# Fitting a nanobody to a YbaK domain

How does a binder grip a surface that is greasy in one spot and charged right beside it? That is the problem posed by this site on a bacterial YbaK/aminoacyl-tRNA synthetase-associated domain-containing protein. Valines and leucines lie among aspartates and arginines, along helices and loops with exposed backbone. Any polar group the binder covers loses water, and needs something in return.

Target sequence: MSDHPVFDVLCDLLTTSGARFRVLEHPAEGKSDVIAAIRGTRPEQGAKAMLCTFKDGGGSTALAVIPGHLKIDFRKVADAVGRRKATLAPPDVAATVTRCVMGAVPPFVFDGNVTLVVDPALVERNDEIAFNAGRLDRSVVLDSADYVRIARPLLADITRPEAADGDALAG

Starting nanobody (VHH): QVQLQESGGGLVQPGGSLRLSCAASGDISSLYSMGWYRQSPGKQRELVATIMSDGGTKHVYSVKGRFTISRENAKNAWYLQMNSLKPEDTGVYYCHAFLLRRSASWGQGTQVTVSS

Backbone model:
Amino acid sequence: MSDHPVFDVLCDLLTTSGARFRVLEHPAEGKSDVIAAIRGTRPEQGAKAMLCTFKDGGGSTALAVIPGHLKIDFRKVADAVGRRKATLAPPDVAATVTRCVMGAVPPFVFDGNVTLVVDPALVERNDEIAFNAGRLDRSVVLDSADYVRIARPLLADITRPEAADGDALAG
Amino acid sequence: QVQLQESGGGLVQPGGSLRLSCAASGDISSLYSMGWYRQSPGKQRELVATIMSDGGTKHVYSVKGRFTISRENAKNAWYLQMNSLKPEDTGVYYCHAFLLRRSASWGQGTQVTVSS
């Protein structure tokens, strides 16, 4: 019996797909600005995954993935997937769909009812991406081209403009 | 090094049609997707439609049912058929290629103007 089925499935997928990746063990941490320092990676190479629901969708969802230092634009998410309104999924919906606790969701979908949409800045600006891999105490650092090849995301600009007023400098 | 050239823009009345073309030269063997983007006056550049190397397409909500992205395999050319044009569609349209393990490529843009 696996205690971490999402982590196991993800590692199996990456291995069998010939991906260039490594697994990092660390203390449990789900906050993207904190985990980058623990991993020794830049915040912008962190893949921040957020499950979205749609007002006009019959139960379909999207997993929106953005660089860890940027903020999601829900209007752009909805527009990119051909829907009217997107919001962050309620926590119970997110836990059910992703089978992960908050902060542990990897940027992969395993359910055909979930659309994977990724901001291209994540993979254009970084040779590797980093993310919590279905558990808060394990991260994966993965080659960006291998990520795109394996996950097959819809690439769309889904982030808010980088702020000049300091809200990107939280803390 | 991939180079992209757009053509087909112009002035058109509301309700009219245009067909944009994007021709690629260079090595596209690592191509993952081609996209059409537009930049409307006073706005940021935004996705309009994308086509993946496996043929899958996606159109943003505002153009769904009016615009169609397509590919002509024999010519390394991509098209955006734009029907039922509205003044809100006015902008500069860019072709964008995302390549695995290579820098992305952009065209120089083609102007589309929809006005009476």
């Amino acid at each position: 019996m696996s205690d971490h089925p999402v982590f196991d499935v993800l590692c199996d997928l990456l291995t069998t797909s010939g991906a260039r990746f490594r697994v990092l063990e660390h203390p449990a941490e789900g906050k993207s600005d904190v985990i980058a320092a623990i991993r020794g990676t830049r915040p912008e190479q962190g893949a921040k995954a957020m499950l979205c629901t749609f007002k006009d969708g019959g139960g379909s969802t999207a997993l929106a993935v953005i660089p860890g230092h940027l903020k999601i634009d829900f209007r752009k998410v909805a527009d990119a997937v051909g829907r009217r309104k997107a919001t962050l999924a309620p926590p119970d919906v997110a836990a059910t769909v992703t089978r992960c606790v908050m902060g542990a969701v990897p940027p992969f979908v395993f359910d055909g009812n979930v659309t994977l949409v990724v901001d291209p800045a994540l993979v254009e600006r970084n040779d590797e991406i980093a993310f919590n891999a279905g558990r808060l105490d394990r991260s994966v650092v993965l080659d960006s081209a291998d990520y795109v090849r394996i996950a097959r995301p819809l690439l769309a600009d889904i982030t808010r403009p980088e702020a000049a007023d300091g809200d990107a400098l939280a803390g | 090094q991939v180079q992209l050239q757009e053509s087909g823009g112009g002035l058109v009345q509301p309700g009219g049609s245009l067909r944009l073309s994007c021709a690629a030269s260079g090595d596209i063997s690592s191509l993952y997707s081609m996209g059409w983007y537009r930049q409307s006056p006073g706005k940021q550049r935004e996705l309009v439609a994308t086509i993946m190397s496996d043929g899958g397409t996606k159109h943003v909500y505002s153009v769904k049912g009016r615009f169609t992205i397509s590919r002509e395999n024999a010519k390394n050319a991509w098209y955006l058929q734009m029907n039922s044009l509205k003044p809100e569609d006015t902008g500069v349209y860019y072709c964008h290629a995302f390549l695995l393990r290579r820098s992305a490529s952009w065209g120089q843009g083609t102007q589309v103007t929809v006005s009476s």

All structures and binding effects described here come from computer prediction, not from laboratory tests. Residues are numbered sequentially along each chain, without an antibody numbering scheme. Each mutant is made from, and compared with, the current lead, the best design up to that point.

## CDR1 and CDR3 on the helix and loop

Does Y32F give the nanobody better affinity than the starting design has? Y32, in CDR1, rests against the target's V148, R152 and L155 and hydrogen-bonds to the backbone of P153. No, predicted affinity is far poorer, and the mutant has no reliable placement on the target. Phenylalanine keeps the ring but lacks the hydroxyl, which suggests that the bond to the backbone helps fix the ring in place.

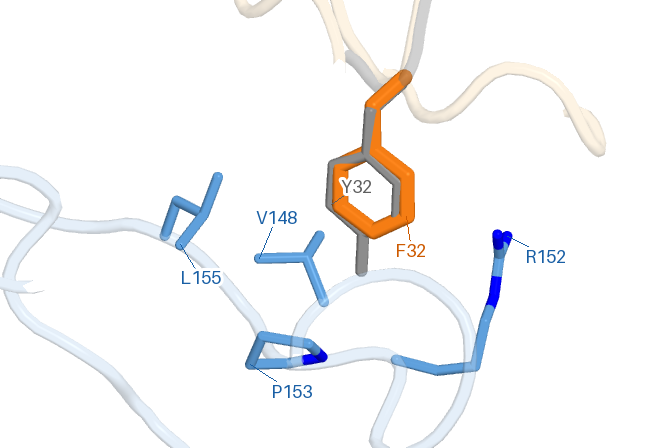
Y32F, laid onto the earlier design's pose, beside target V148, R152, P153 and L155, with the old side chain gray, the new one orange and target residues blue. These views use one predicted model apiece and draw its polar contacts as dashes; the description keeps to bonds found in a majority of the models.

Would R101Q disrupt binding? R101, in CDR3, forms salt bridges with the target's D143 and D146 and touches A145, though it also lies near the like-charged R20. Yes, modelled binding is severely disrupted, and no dependable pose emerges. Glutamine can donate hydrogen bonds, but it is shorter and neutral, so it probably cannot satisfy the aspartates as arginine does.

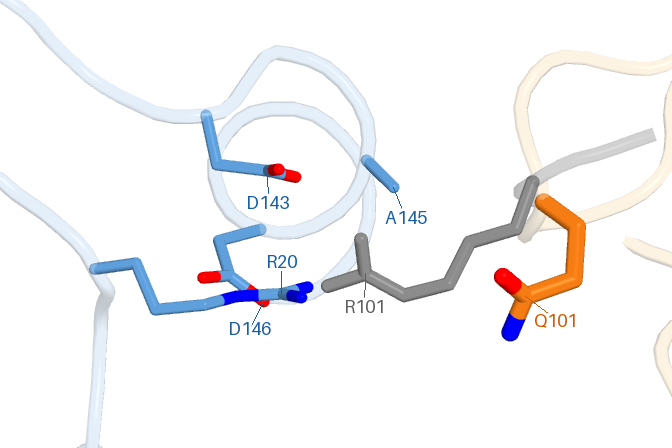
R101Q with target R20, D143, A145 and D146.

Is L100I a neutral change? The neighbouring CDR3 residue, L100, lies against A145 and V148 on a target helix. No, it is predicted to be detrimental, and the mutant's position on the target is uncertain. Isoleucine is just as large and greasy as leucine, but it branches closer to the backbone, so shape is the likely problem.

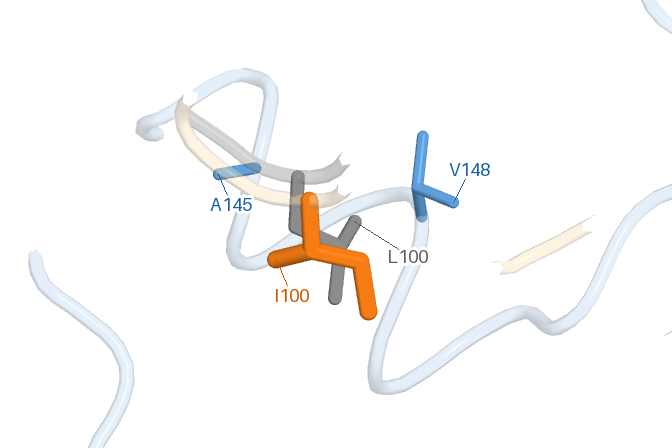
L100I with target A145 and V148.

## CDR2 and the other loop contacts

Does K58N weaken or strengthen binding? K58, in CDR2, leans on the target's V81 and L154. It strengthens predicted binding, and this mutant becomes the current lead. N58 gives up V81, keeps L154 and gains a hydrogen bond to the backbone of A80. A short, neutral amide plausibly suits this helix end better than a long charged chain that has no salt-bridge partner.

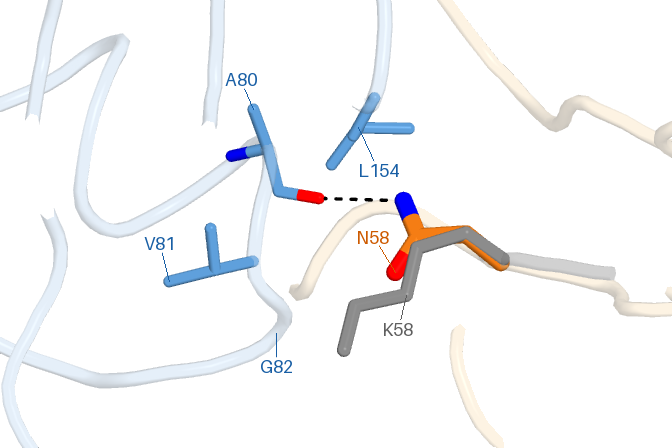
K58N with target A80, V81, G82 and L154.

Does Y32D make a better or a worse binder? In the current lead, Y32 still covers the target's V148, R152 and L155, and it hydrogen-bonds to the backbone of both R152 and P153. The prediction is a much worse binder, with no settled pose. An aspartate might seem a natural partner for R152, but it removes the ring along with the hydroxyl, and probably leaves a charge beside nonpolar side chains.

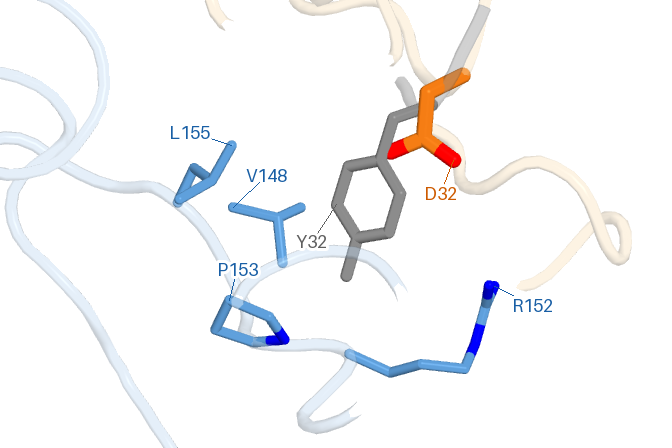
Y32D, laid onto the earlier design's pose, with target V148, R152, P153 and L155.

True or false: the R101K mutant binds less tightly than the current lead? The arginine being replaced still pairs with the target's D143 and D146. True, it is expected to bind far less tightly, and it cannot be placed with any certainty. Since lysine keeps the positive charge, charge alone seems insufficient. Arginine's longer reach and flat guanidinium group may be what lets it span the aspartates.

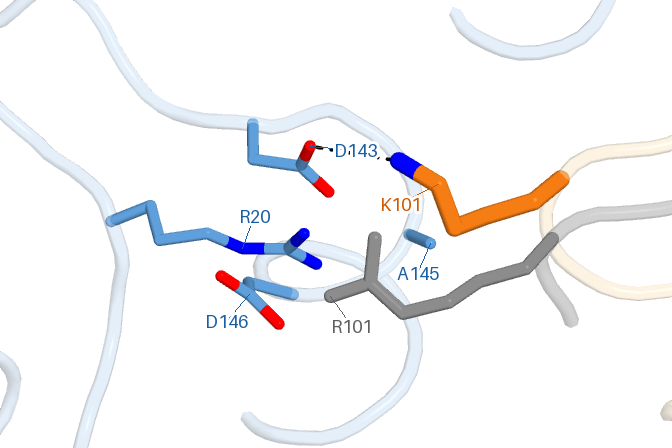
R101K with target R20, D143, A145 and D146.

Does R101G, then, improve affinity? It removes the whole side chain that meets the target's D143, A145 and D146 and approaches R20. No, computed affinity is much poorer. G101 merely grazes A145, and the salt bridges are gone. The binder's L100 picks up the target's R149, but neither that nor relief from R20 appears to cover the loss. Glycine may also loosen the loop.

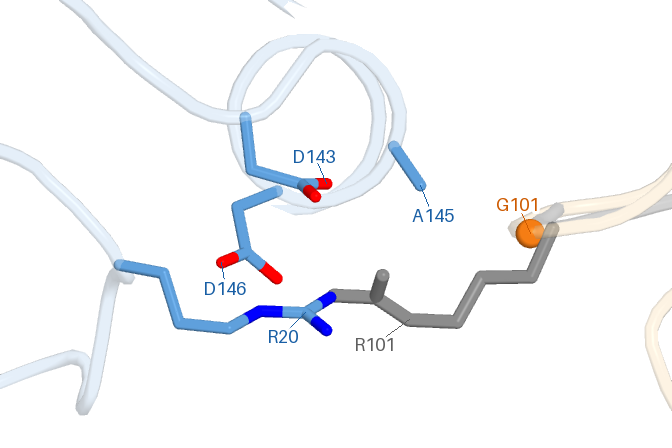
R101G with target R20, D143, A145 and D146.

Would M52R disrupt binding? M52, in CDR2, lies against the target's R152. No, it enhances predicted binding, and the current lead now carries both N58 and R52. The new arginine only brushes R152 and P153. Elsewhere, the binder's L100 gains contact with A145, a contact that comes and goes between models, while framework Q44 loses the target's P161. These shifts do not explain the gain, which is surprising for an arginine placed near another.

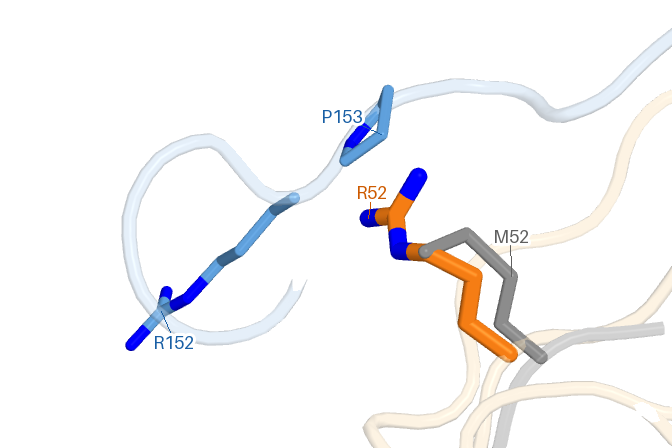
M52R with target R152 and P153.

## CDR3 and position 58

Is L100S neutral for binding? The leucine it replaces sits on the target's A145 and V148. No, it is strongly detrimental in the prediction, which yields no trustworthy pose. Serine is small and polar, so it presumably leaves this nonpolar patch uncovered. Together with the isoleucine mutant, it suggests that the position needs both hydrophobic bulk and the right shape.

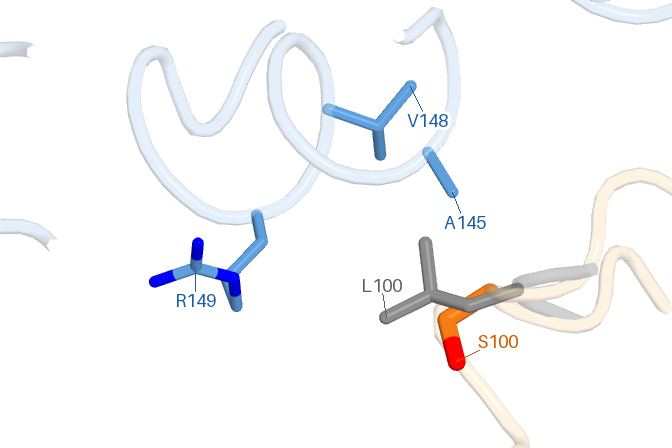
L100S with target A145, V148 and R149.

Does A104R weaken or strengthen binding? A104, in CDR3, makes only glancing contact with the target's E124. It weakens modelled binding. R104 does form salt bridges with E124 and D157, and it touches P120 and E124. The binder's R102 also gains contact with V123 and a hydrogen bond to its backbone, and framework S62 bonds to D79.

But L100 comes away from A145 and V148, and R101 no longer lies near R20. The loop seems to shift to accommodate the arginine, and the new polar contacts probably fail to repay the lost hydrophobic fit.

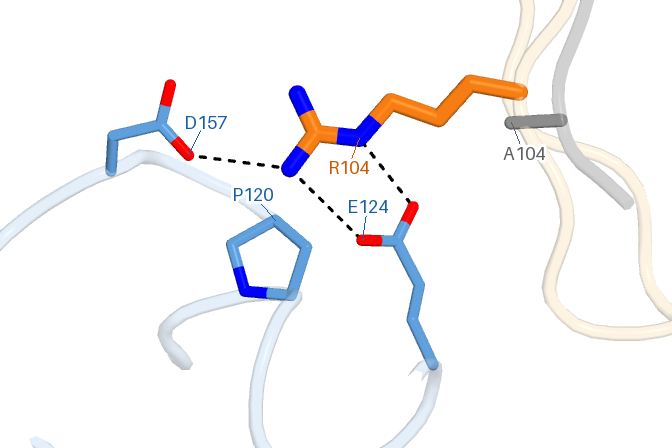
A104R with target P120, E124 and D157.

Does N58K, which restores the original lysine, make a better or a worse binder? N58 hydrogen-bonds to the backbone of the target's A80 and touches L154. The computed result is a much worse binder. Lysine keeps L154 but loses the hydrogen bond, and Q44 regains P161 to no evident benefit. This agrees with the earlier comparison, now with R52 present, and again points to the bond with A80.

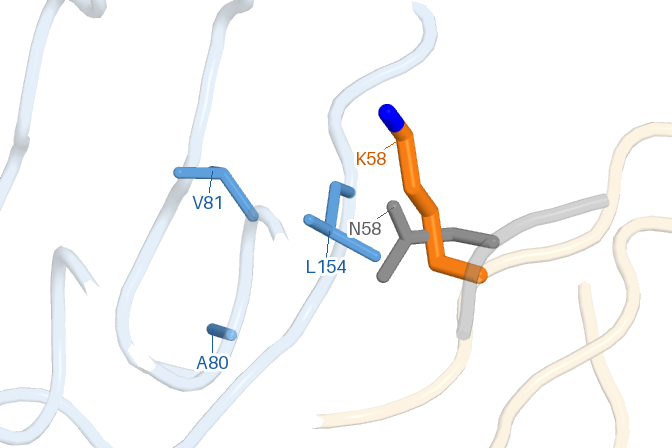
N58K with target A80, V81 and L154.

True or false: the N58Y mutant binds less tightly than the current lead? Here a tyrosine replaces the amide that meets the target's A80 and L154. True, binding is predicted to be far looser, with no convincing pose. Tyrosine can donate a hydrogen bond too, but from the far end of a bulky ring. Like lysine, it is probably too long to reproduce the asparagine's fit.

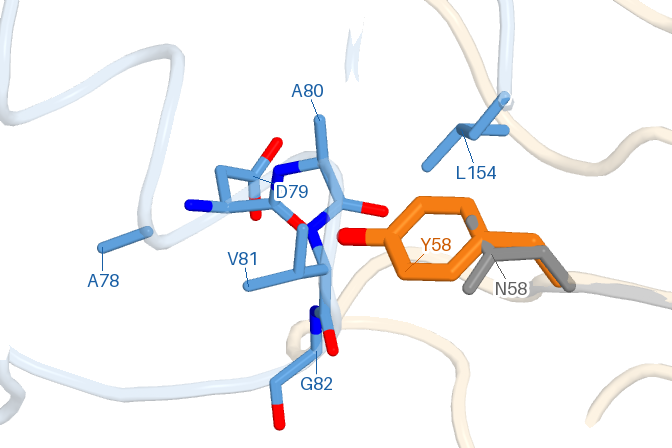
N58Y, laid onto the earlier design's pose, with target A78, D79, A80, V81, G82 and L154.

Does F98Y give better affinity than the current lead has? F98, in CDR3, nestles among the target's V123, E124, V148 and L155. No, predicted affinity is about equal, so phenylalanine stays. Y98 keeps the same neighbours. Elsewhere, the binder's H96 hydrogen-bonds to E124, S62 bonds to D79 and Q44 touches P161, without a net gain. The ring appears to do the work, with the hydroxyl merely tolerated.

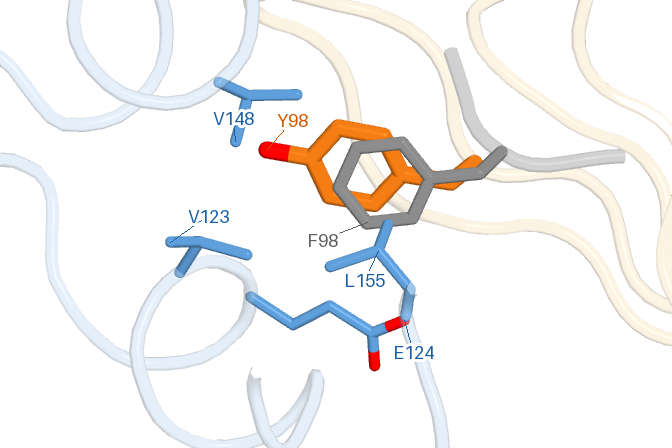
F98Y with target V123, E124, V148 and L155.

## CDR1 and its surroundings

Would S30D disrupt binding? S30, in CDR1, has no consistent contact with the target. No, it enhances computed binding, and the substitution joins N58 and R52 in the current lead. D30 has no consistent contact either. Farther off, framework K64 now touches the target's G82, and L100 trades A145 for R149. The contacts offer no direct explanation. A change in loop shape or a long-range attraction to the target's arginines is possible, but speculative.

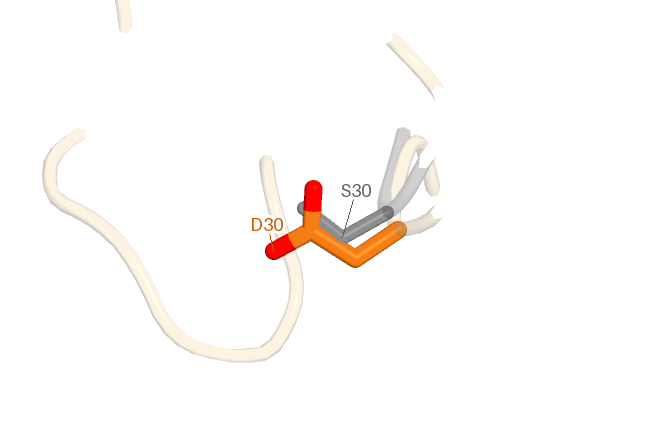
S30D, with no target residue close enough to be drawn.

Is Y32F neutral in this changed background? Y32 continues to lie on the target's V148, R152 and L155, with hydrogen bonds to the backbone of R152 and P153. No, it is again predicted to be detrimental, though less severely than in the starting design. This time there is a pose to inspect. F32 touches V148, R152, P153 and L155 but lacks the hydrogen bonds, and the binder's K64 loses G82. Because the ring's contacts survive, the missing hydroxyl is the likeliest cause.

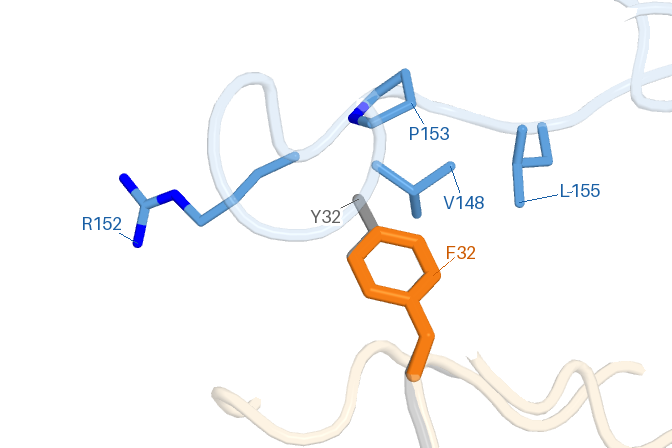
Y32F with target V148, R152, P153 and L155.

## What the target asks of a binder

The best design overall carries S30D, M52R and K58N. It is predicted to bind far better than the starting nanobody, and its interface is modelled with confidence.

Final sequence: QVQLQESGGGLVQPGGSLRLSCAASGDISDLYSMGWYRQSPGKQRELVATIRSDGGTNHVYSVKGRFTISRENAKNAWYLQMNSLKPEDTGVYYCHAFLLRRSASWGQGTQVTVSS

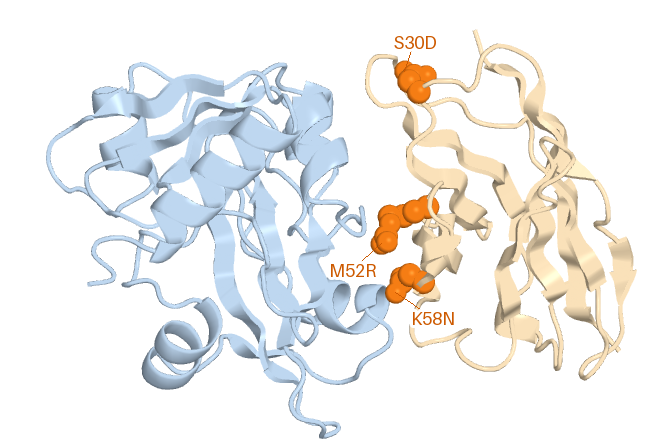
The whole final complex, with the target pale blue, the binder pale orange and the side chains that differ from the start as orange spheres.

The predictions favor side chains whose shape matches a particular feature of the target. At binder position 32, that means tyrosine, with a ring for V148, R152 and L155 and a hydroxyl for the loop backbone. At 101 it means arginine, paired with D143 and D146. At 58 it means a compact asparagine that bonds to the A80 backbone. Position 100 does best with leucine against the helix bearing V148, and 98 accepts either phenylalanine or tyrosine. R52 and D30 are also favored, for reasons the contacts leave open.

Other binder contacts appear in the final model but were never varied. D54 forms a salt bridge with the target's R152, and the framework residues L47, V60, Y61 and K64 meet A156 and the stretch from D79 to R84.

The predictions argue against long or bulky residues at 58, against serine or isoleucine at 100, and against stripping the hydroxyl or the ring from 32. They also disfavor replacing R101, even with lysine, and adding an arginine at 104, whose salt bridges come with the loss of L100's hydrophobic contacts.